Side-chain substitutions in a minibinder against the MutS2 Smr domain

The target was the Smr domain of endonuclease MutS2 from Solidesulfovibrio magneticus.

Target sequence: VDLRGMRADVAESELLAFVDNALLRGHGELEVIHGRGTGALRREVHRMLKDHPQVASFAIAPEDRGGDGMTMVTLK

Starting binder sequence: MMTLEEAREEYKRVKRDYKRLAAELKEKGKKSPKIARLFEILAIPQRERFFRFARDAYEEGDRERLIVLVRLLREAVERFAAAARA

Structure prediction before any mutation:
């Protein structure tokens, strides 16, 4: 999911919808594009993921996959 | 396109529908592992946070933000209801 350009509250809501859909379809992994910018959107995305009970782990993408502009998420 | 008043009415309806759905999934989940899983996914603290985002837009009269947030909440209610029927 690409969250760039969204206001933070909308971006978090879109991310939750994307995570819901992945969980209901039985997908175990997803990618979140938040961009680099000031880091504000990345921090909000990471806060949401850290607190999400169905997220097993997440990490910044390797530099060749987007680096600190994209977060890779593993679902439970 | 929704007016502010229409968006505020939909906010009230989706909040009510969510509460009814959550209670239904909780009760049916007692006898269905599939539905128990759906309830576990639905009823997370982040869901309450999203209702607070929508409430803030409602109170501020921010029509465009309220429309987007309410649409996302309605889609979630419909998605989980459909999954429970499948």
């Amino acid at each position: 999911v690409d969250l760039r350009g969204m206001r933070a509250d909308v971006a978090e809501s879109e991310l939750l919808a994307f995570v819901d859909n992945a969980l209901l379809r039985g997908h175990g992994e997803l990618e979140v594009i938040h961009g680099r910018g000031t880091g504000a959107l990345r921090r909000e995305v990471h806060r949401m993921l850290k607190d999400h009970p169905q997220v097993a782990s997440f990490a910044i993408a390797p530099e060749d996959r987007g680096g600190d502009g994209m977060t890779m998420v593993t679902l439970k | 396109m929704m007016t502010l008043e229409e968006a505020r009415e939909e906010y009230k309806r989706v909040k009510r529908d969510y509460k009814r759905l959550a209670a239904e999934l909780k009760e049916k989940g007692k006898k269905s592992p599939k539905i128990a899983r759906l309830f576990e996914i639905l009823a997370i603290p982040q869901r309450e946070r999203f209702f607070r985002f929508a409430r803030d837009a409602y109170e501020e009269g921010d029509r465009e933000r309220l429309i987007v947030l309410v649409r996302l909440l309605r889609e979630a209610v419909e998605r989980f209801a459909a999954a429970a029927r499948a």

Every structure and outcome described here came from a model's prediction, and none from an experiment.

When the binder took on E40T/F53R, its predicted engagement with the target stayed about level with that of the starting design, which served as the reference. In binder helix 2, position 40 only grazed target Q54, whether as glutamate or threonine. In helix 3, F53 had rested against target D9 and E12. Arginine formed a salt bridge with E12 but also approached the positive target R47, so attraction and repulsion may have cancelled. Neither substitution was kept.

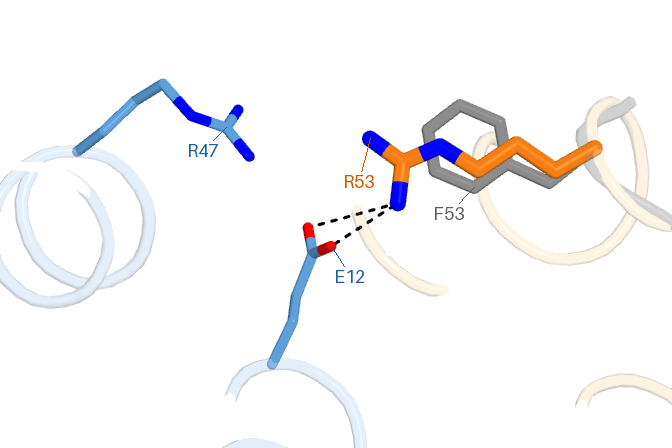
F53R beside target E12 and R47, with the old binder laid onto the new pose, the old side chain in gray, the new one in orange and target residues in blue. Here and below, any dashes link polar atoms that lie close in one sampled model; the text follows the consensus of the predictions, so the two can differ.

Under the F53N/L69F/A76H variant, the predicted interaction was strongly disfavoured. Binder N53 hydrogen-bonded to target E12, S13 and the backbone of D9, while in helix 4, F69 extended leucine's contact with target V10 to D9 and S13. Binder H76 pressed against target D20 and hydrogen-bonded to it, where alanine had hardly reached. These gains did not explain the decline, though histidine may have been too bulky for that spot. The reference stood.

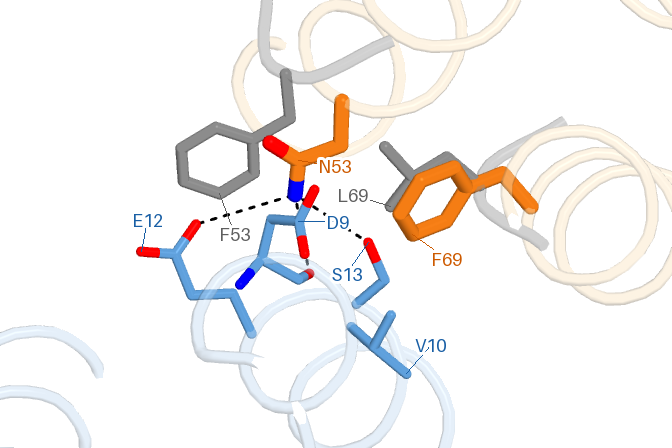
F53N and L69F with target D9, V10, E12 and S13.

I44P/L69F/F80M left the modelled binder about as sticky toward the target as before. In the binder's loop, proline gave up isoleucine's contacts with target H52 and P53, and in helix 4, methionine lost those of F80 with target D20 and L24. Binder F69 again covered target D9, V10 and S13, while binder L38 and I41 reached target L24, which may have compensated. The variant was not carried forward.

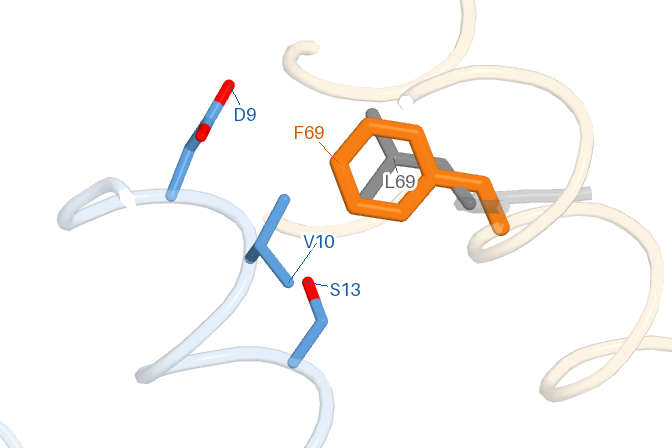
L69F with target D9, V10 and S13.

With R37A/I44S, the binder's engagement was predicted to be severely impaired. R37, in binder helix 2, had hydrogen-bonded to target Q54 and the backbone of K76, which an alanine side chain cannot do. Binder S44 merely brushed target P53, where isoleucine had lain against both H52 and P53. Together the substitutions probably loosened this end of the interface, and both were dropped.

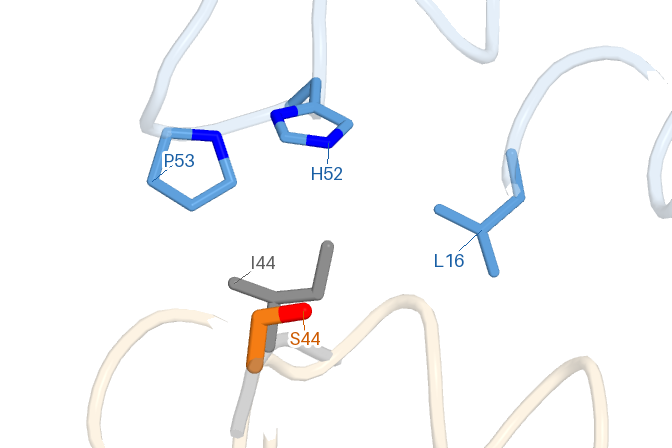
I44S with target L16, H52 and P53.

Under R47K/F53Y, the computed interaction was heavily disfavoured. In the reference, R47 of binder helix 3 lay against target L16 and formed a salt bridge with D20, while binder F53 covered target D9 and E12. Both substitutions were chemically conservative, yet the variant could not be placed reliably on the target, so its contacts offered no explanation. The reference was unchanged.

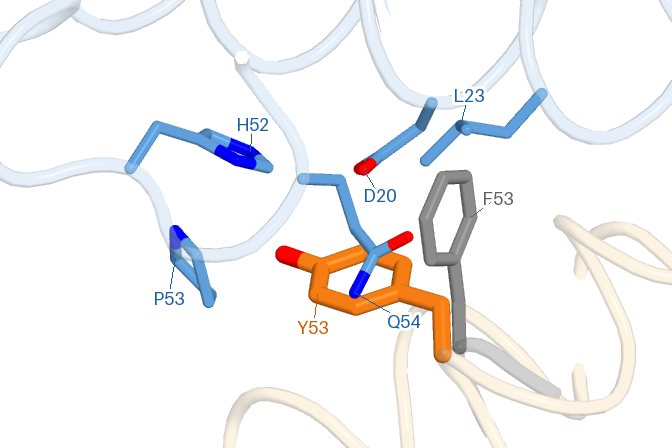
F53Y, with the old binder laid onto the new pose, and target D20, L23, H52, P53 and Q54.

Q46N/R47W rendered the binder far less sticky in the prediction, again with no trustworthy placement. Q46, in binder helix 3, had nestled against target L16 and H52 and hydrogen-bonded to the backbone of D51. The shorter asparagine may have lacked that reach, and tryptophan had no charge to pair with target D20. The variant was discarded.

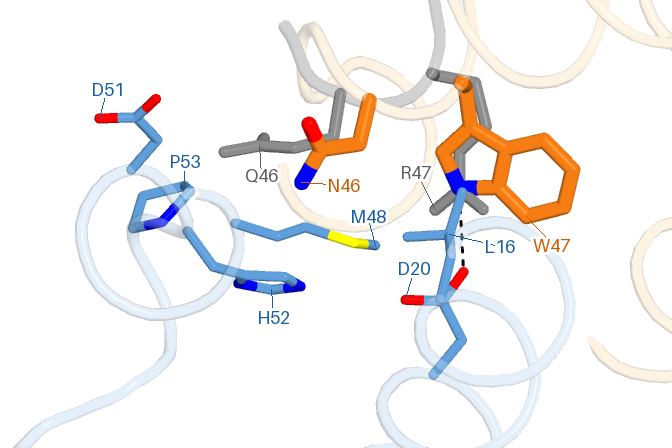
Q46N and R47W with target L16, D20, M48, D51, H52 and P53.

When the binder took on I44P/F50M/F53N, its predicted engagement was enhanced. This time P44 kept the loop against target H52 and P53. In helix 3, M50 retained phenylalanine's contact with target S13 but not L16, and N53 only skimmed target E12. The gains appeared in neighbouring residues: binder P45 met target P53, and binder Q46 settled against target M48 and hydrogen-bonded to its backbone. Proline may have stiffened the loop helpfully, but no substitution could be credited alone. This variant became the reference.

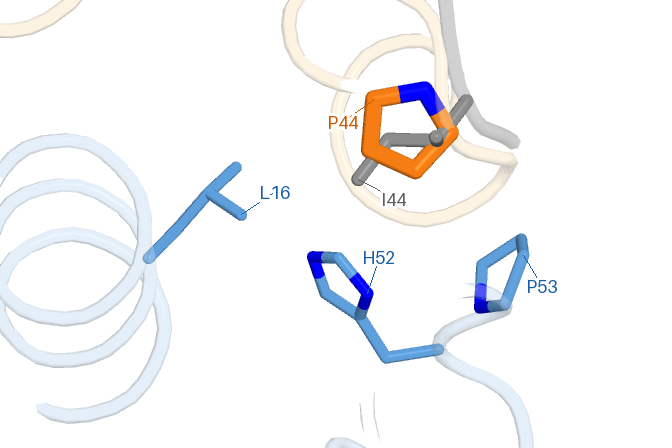
I44P with target L16, H52 and P53.

Under the R47V/L69F variant, the modelled interaction was disfavoured relative to the new reference. Binder F69 lay across target D9, V10 and S13, where leucine had been making only faint contact. Binder V47, however, lost the salt bridge to target D20 and scarcely reached L16. Losing the long, charged arginine probably outweighed anything the ring added, and neither substitution was adopted.

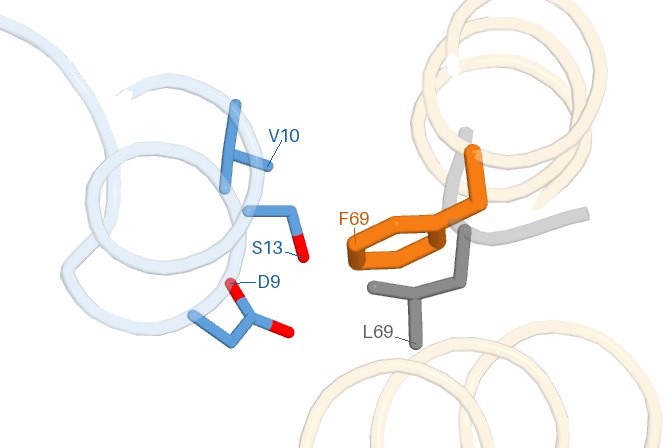
L69F beside target D9, V10 and S13.

E48K/L69F rendered the binder slightly stickier in the prediction. Position 48, in binder helix 3, had no lasting contact with the target with either charge. Binder F69 covered the same target patch as in the previous variant, now with binder R47 intact. The small gain could have come from the ring or from a longer-range attraction between lysine and this acidic target face. Both substitutions entered the reference.

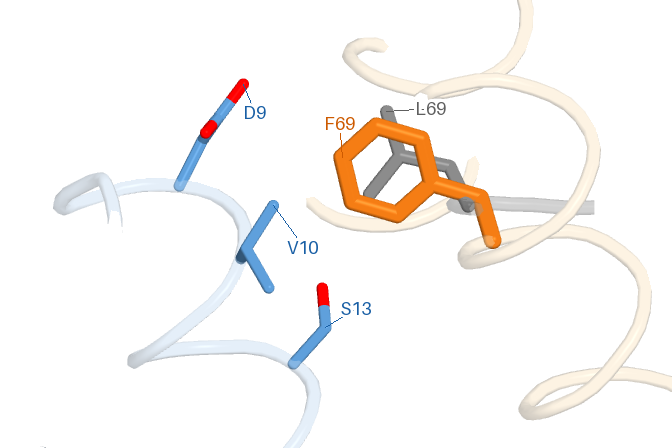
L69F shown with target D9, V10 and S13.

Once the binder carried R65N/F80N, its computed engagement was greatly impaired. In helix 4, R65 had formed a salt bridge with target D9 and lain along R7 despite their like charges, whereas asparagine only grazed target R7 and V10. Binder N80 kept just a trace of the ring's contact with target L24 and none with D20. The earlier variant containing F80M had lost those contacts without evident cost, which cast suspicion on R65N, although a polar group beside target L24 may also have hurt. The reference stood.

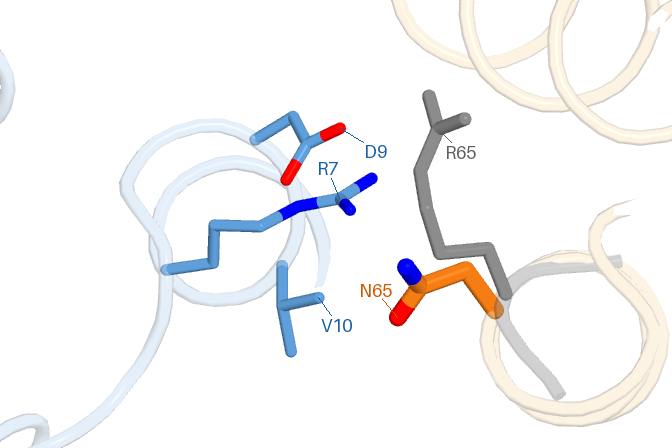
R65N with target R7, D9 and V10.

Under F39L/Q46E/V68A, the predicted interaction was essentially unaffected. Position 39 in binder helix 2 made no persistent target contact, and position 68 in helix 4 stayed at the fringe of target V10. Glutamate, similar in shape to glutamine, kept binder position 46 against target L16, M48 and H52 and moved its backbone hydrogen bond from M48 to H52. It also sat near the negative target D51, a cost perhaps offset by a new salt bridge from binder R49 to that residue. The variant was not kept.

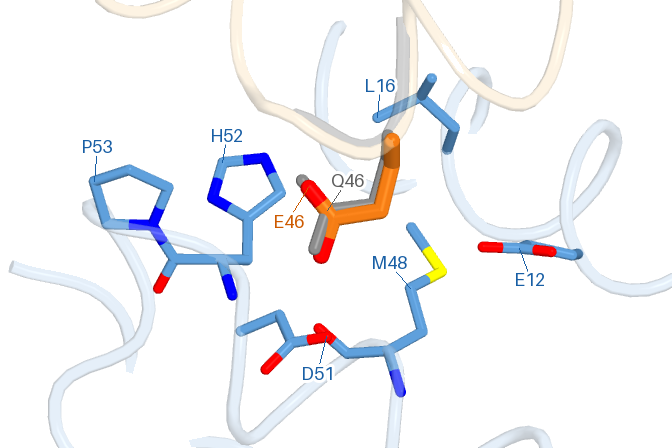
Q46E with target E12, L16, M48, D51, H52 and P53.

E40H/Q46H/M50A made the modelled binder much less sticky. Binder H40 gained a hydrogen bond to target Q54, but binder R37 lost its bonds to both Q54 and the K76 backbone of the target. Binder H46 touched target L16, H52 and P53 but gave up M48, and binder A50 no longer reached target S13. The histidines may have disturbed the fit around the loop while alanine left a gap. All three substitutions were dropped.

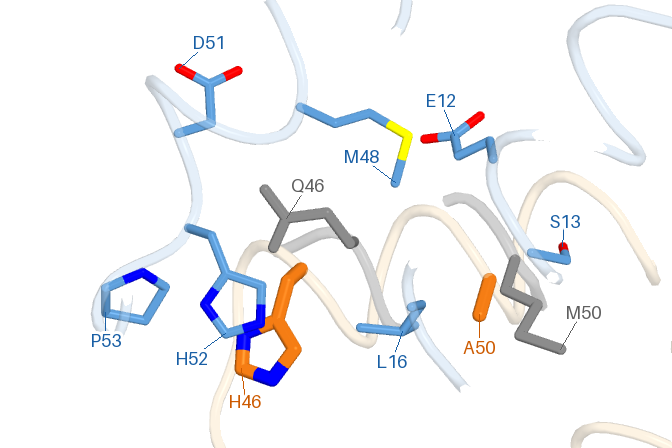
Q46H and M50A with target S13, L16, M48, H52 and P53 among the residues drawn.

When the binder took on Q46K/R47L/L72H, its predicted engagement was sharply impaired, and no dependable bound arrangement emerged. The substitutions removed the amide that had bonded to the backbone of target M48, the charge paired with target D20, and a helix 4 leucine that had rested on target S13 and E14. Any of these could have mattered, although every variant that replaced binder R47 had fared worse. The reference was retained.

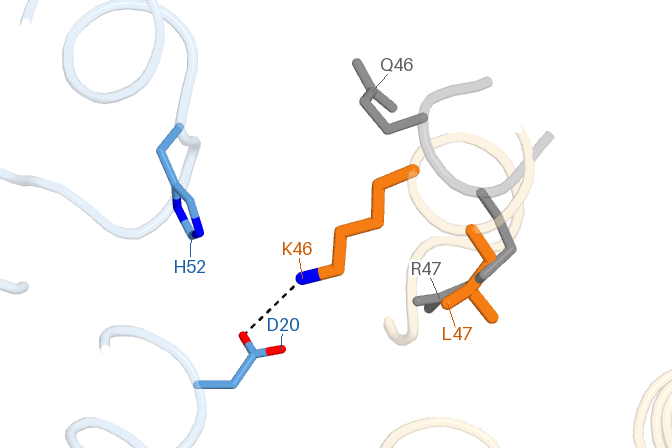
Q46K and R47L, with the old binder laid onto the new pose, and target D20 and H52.

Under the Y11L/A76H variant, the computed interaction was strongly disfavoured. Position 11, in binder helix 1, had no stable target contact before or after. Binder H76 again hydrogen-bonded to target D20, but binder P44 left target H52 and P53, and binder R37 lost the target K76 backbone. This second large decline with A76H suggested that bulk there shifted the binder out of position, although Y11L might have disturbed the fold. Neither substitution was kept.

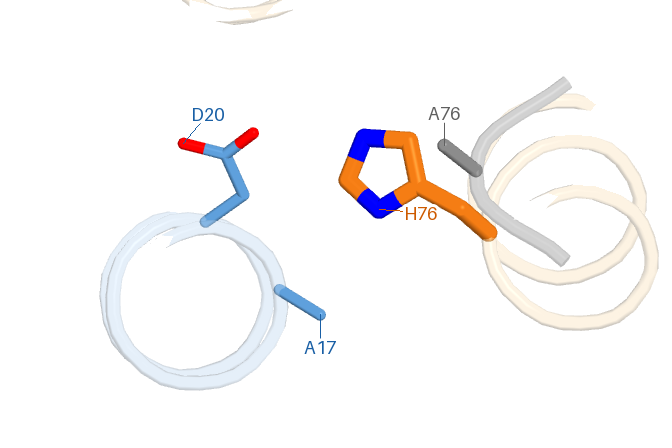
A76H with target A17 and D20.

M50E/F69L rendered the binder stickier in the prediction. Binder E50 kept methionine's contact with target S13 and added a hydrogen bond, a natural pairing for a carboxylate and a serine. Leucine, restored at binder position 69, held target D9 and V10 but released S13, possibly leaving room for the glutamate. Nearby, binder N53 met target D9 and hydrogen-bonded to E12, and binder R49 gained a salt bridge with target E44. The two substitutions were carried forward together.

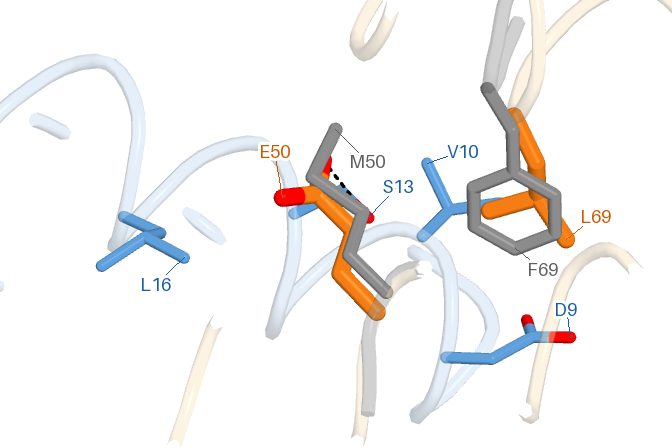
F69L and M50E with target D9, V10, S13 and L16.

That variant was the best design overall. It differed from the start by I44P/E48K/F50E/F53N and was predicted to engage the target far better, through a confidently modelled interface.

Final binder sequence: MMTLEEAREEYKRVKRDYKRLAAELKEKGKKSPKIARLFEILAPPQRKREFRNARDAYEEGDRERLIVLVRLLREAVERFAAAARA

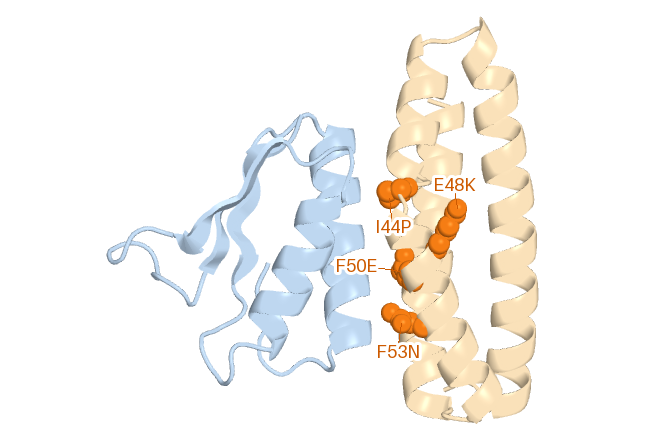
The whole final complex, with the target in pale blue, the binder in pale orange and the side chains of I44P/E48K/F50E/F53N as orange spheres.

The predictions favoured a binder with arginines spread along the interface: R37 for target Q54 and the K76 backbone, R47 for target D20 and L16, and R65 for target D9. Binder position 46 suited glutamine, or tolerated the similarly shaped glutamate, against target L16, M48 and H52. Nonpolar side chains supplied the surrounding contacts, with binder P44 on target H52 and P53, binder L69 on target D9 and V10, binder L72 on target S13 and E14, and binder F80 on target D20 and L24. Opposite target S13 and E12, the best design had hydrogen-bonding E50 and N53 in place of aromatic rings.

The predictions disfavoured variants that replaced any of those three arginines, put asparagine, histidine or lysine at binder position 46, or exchanged the small binder A76 for histidine. Because substitutions always came in groups, these preferences remained inferences, best supported for keeping binder R47 and A76. A new local hydrogen bond was not enough when contacts elsewhere were lost along with it.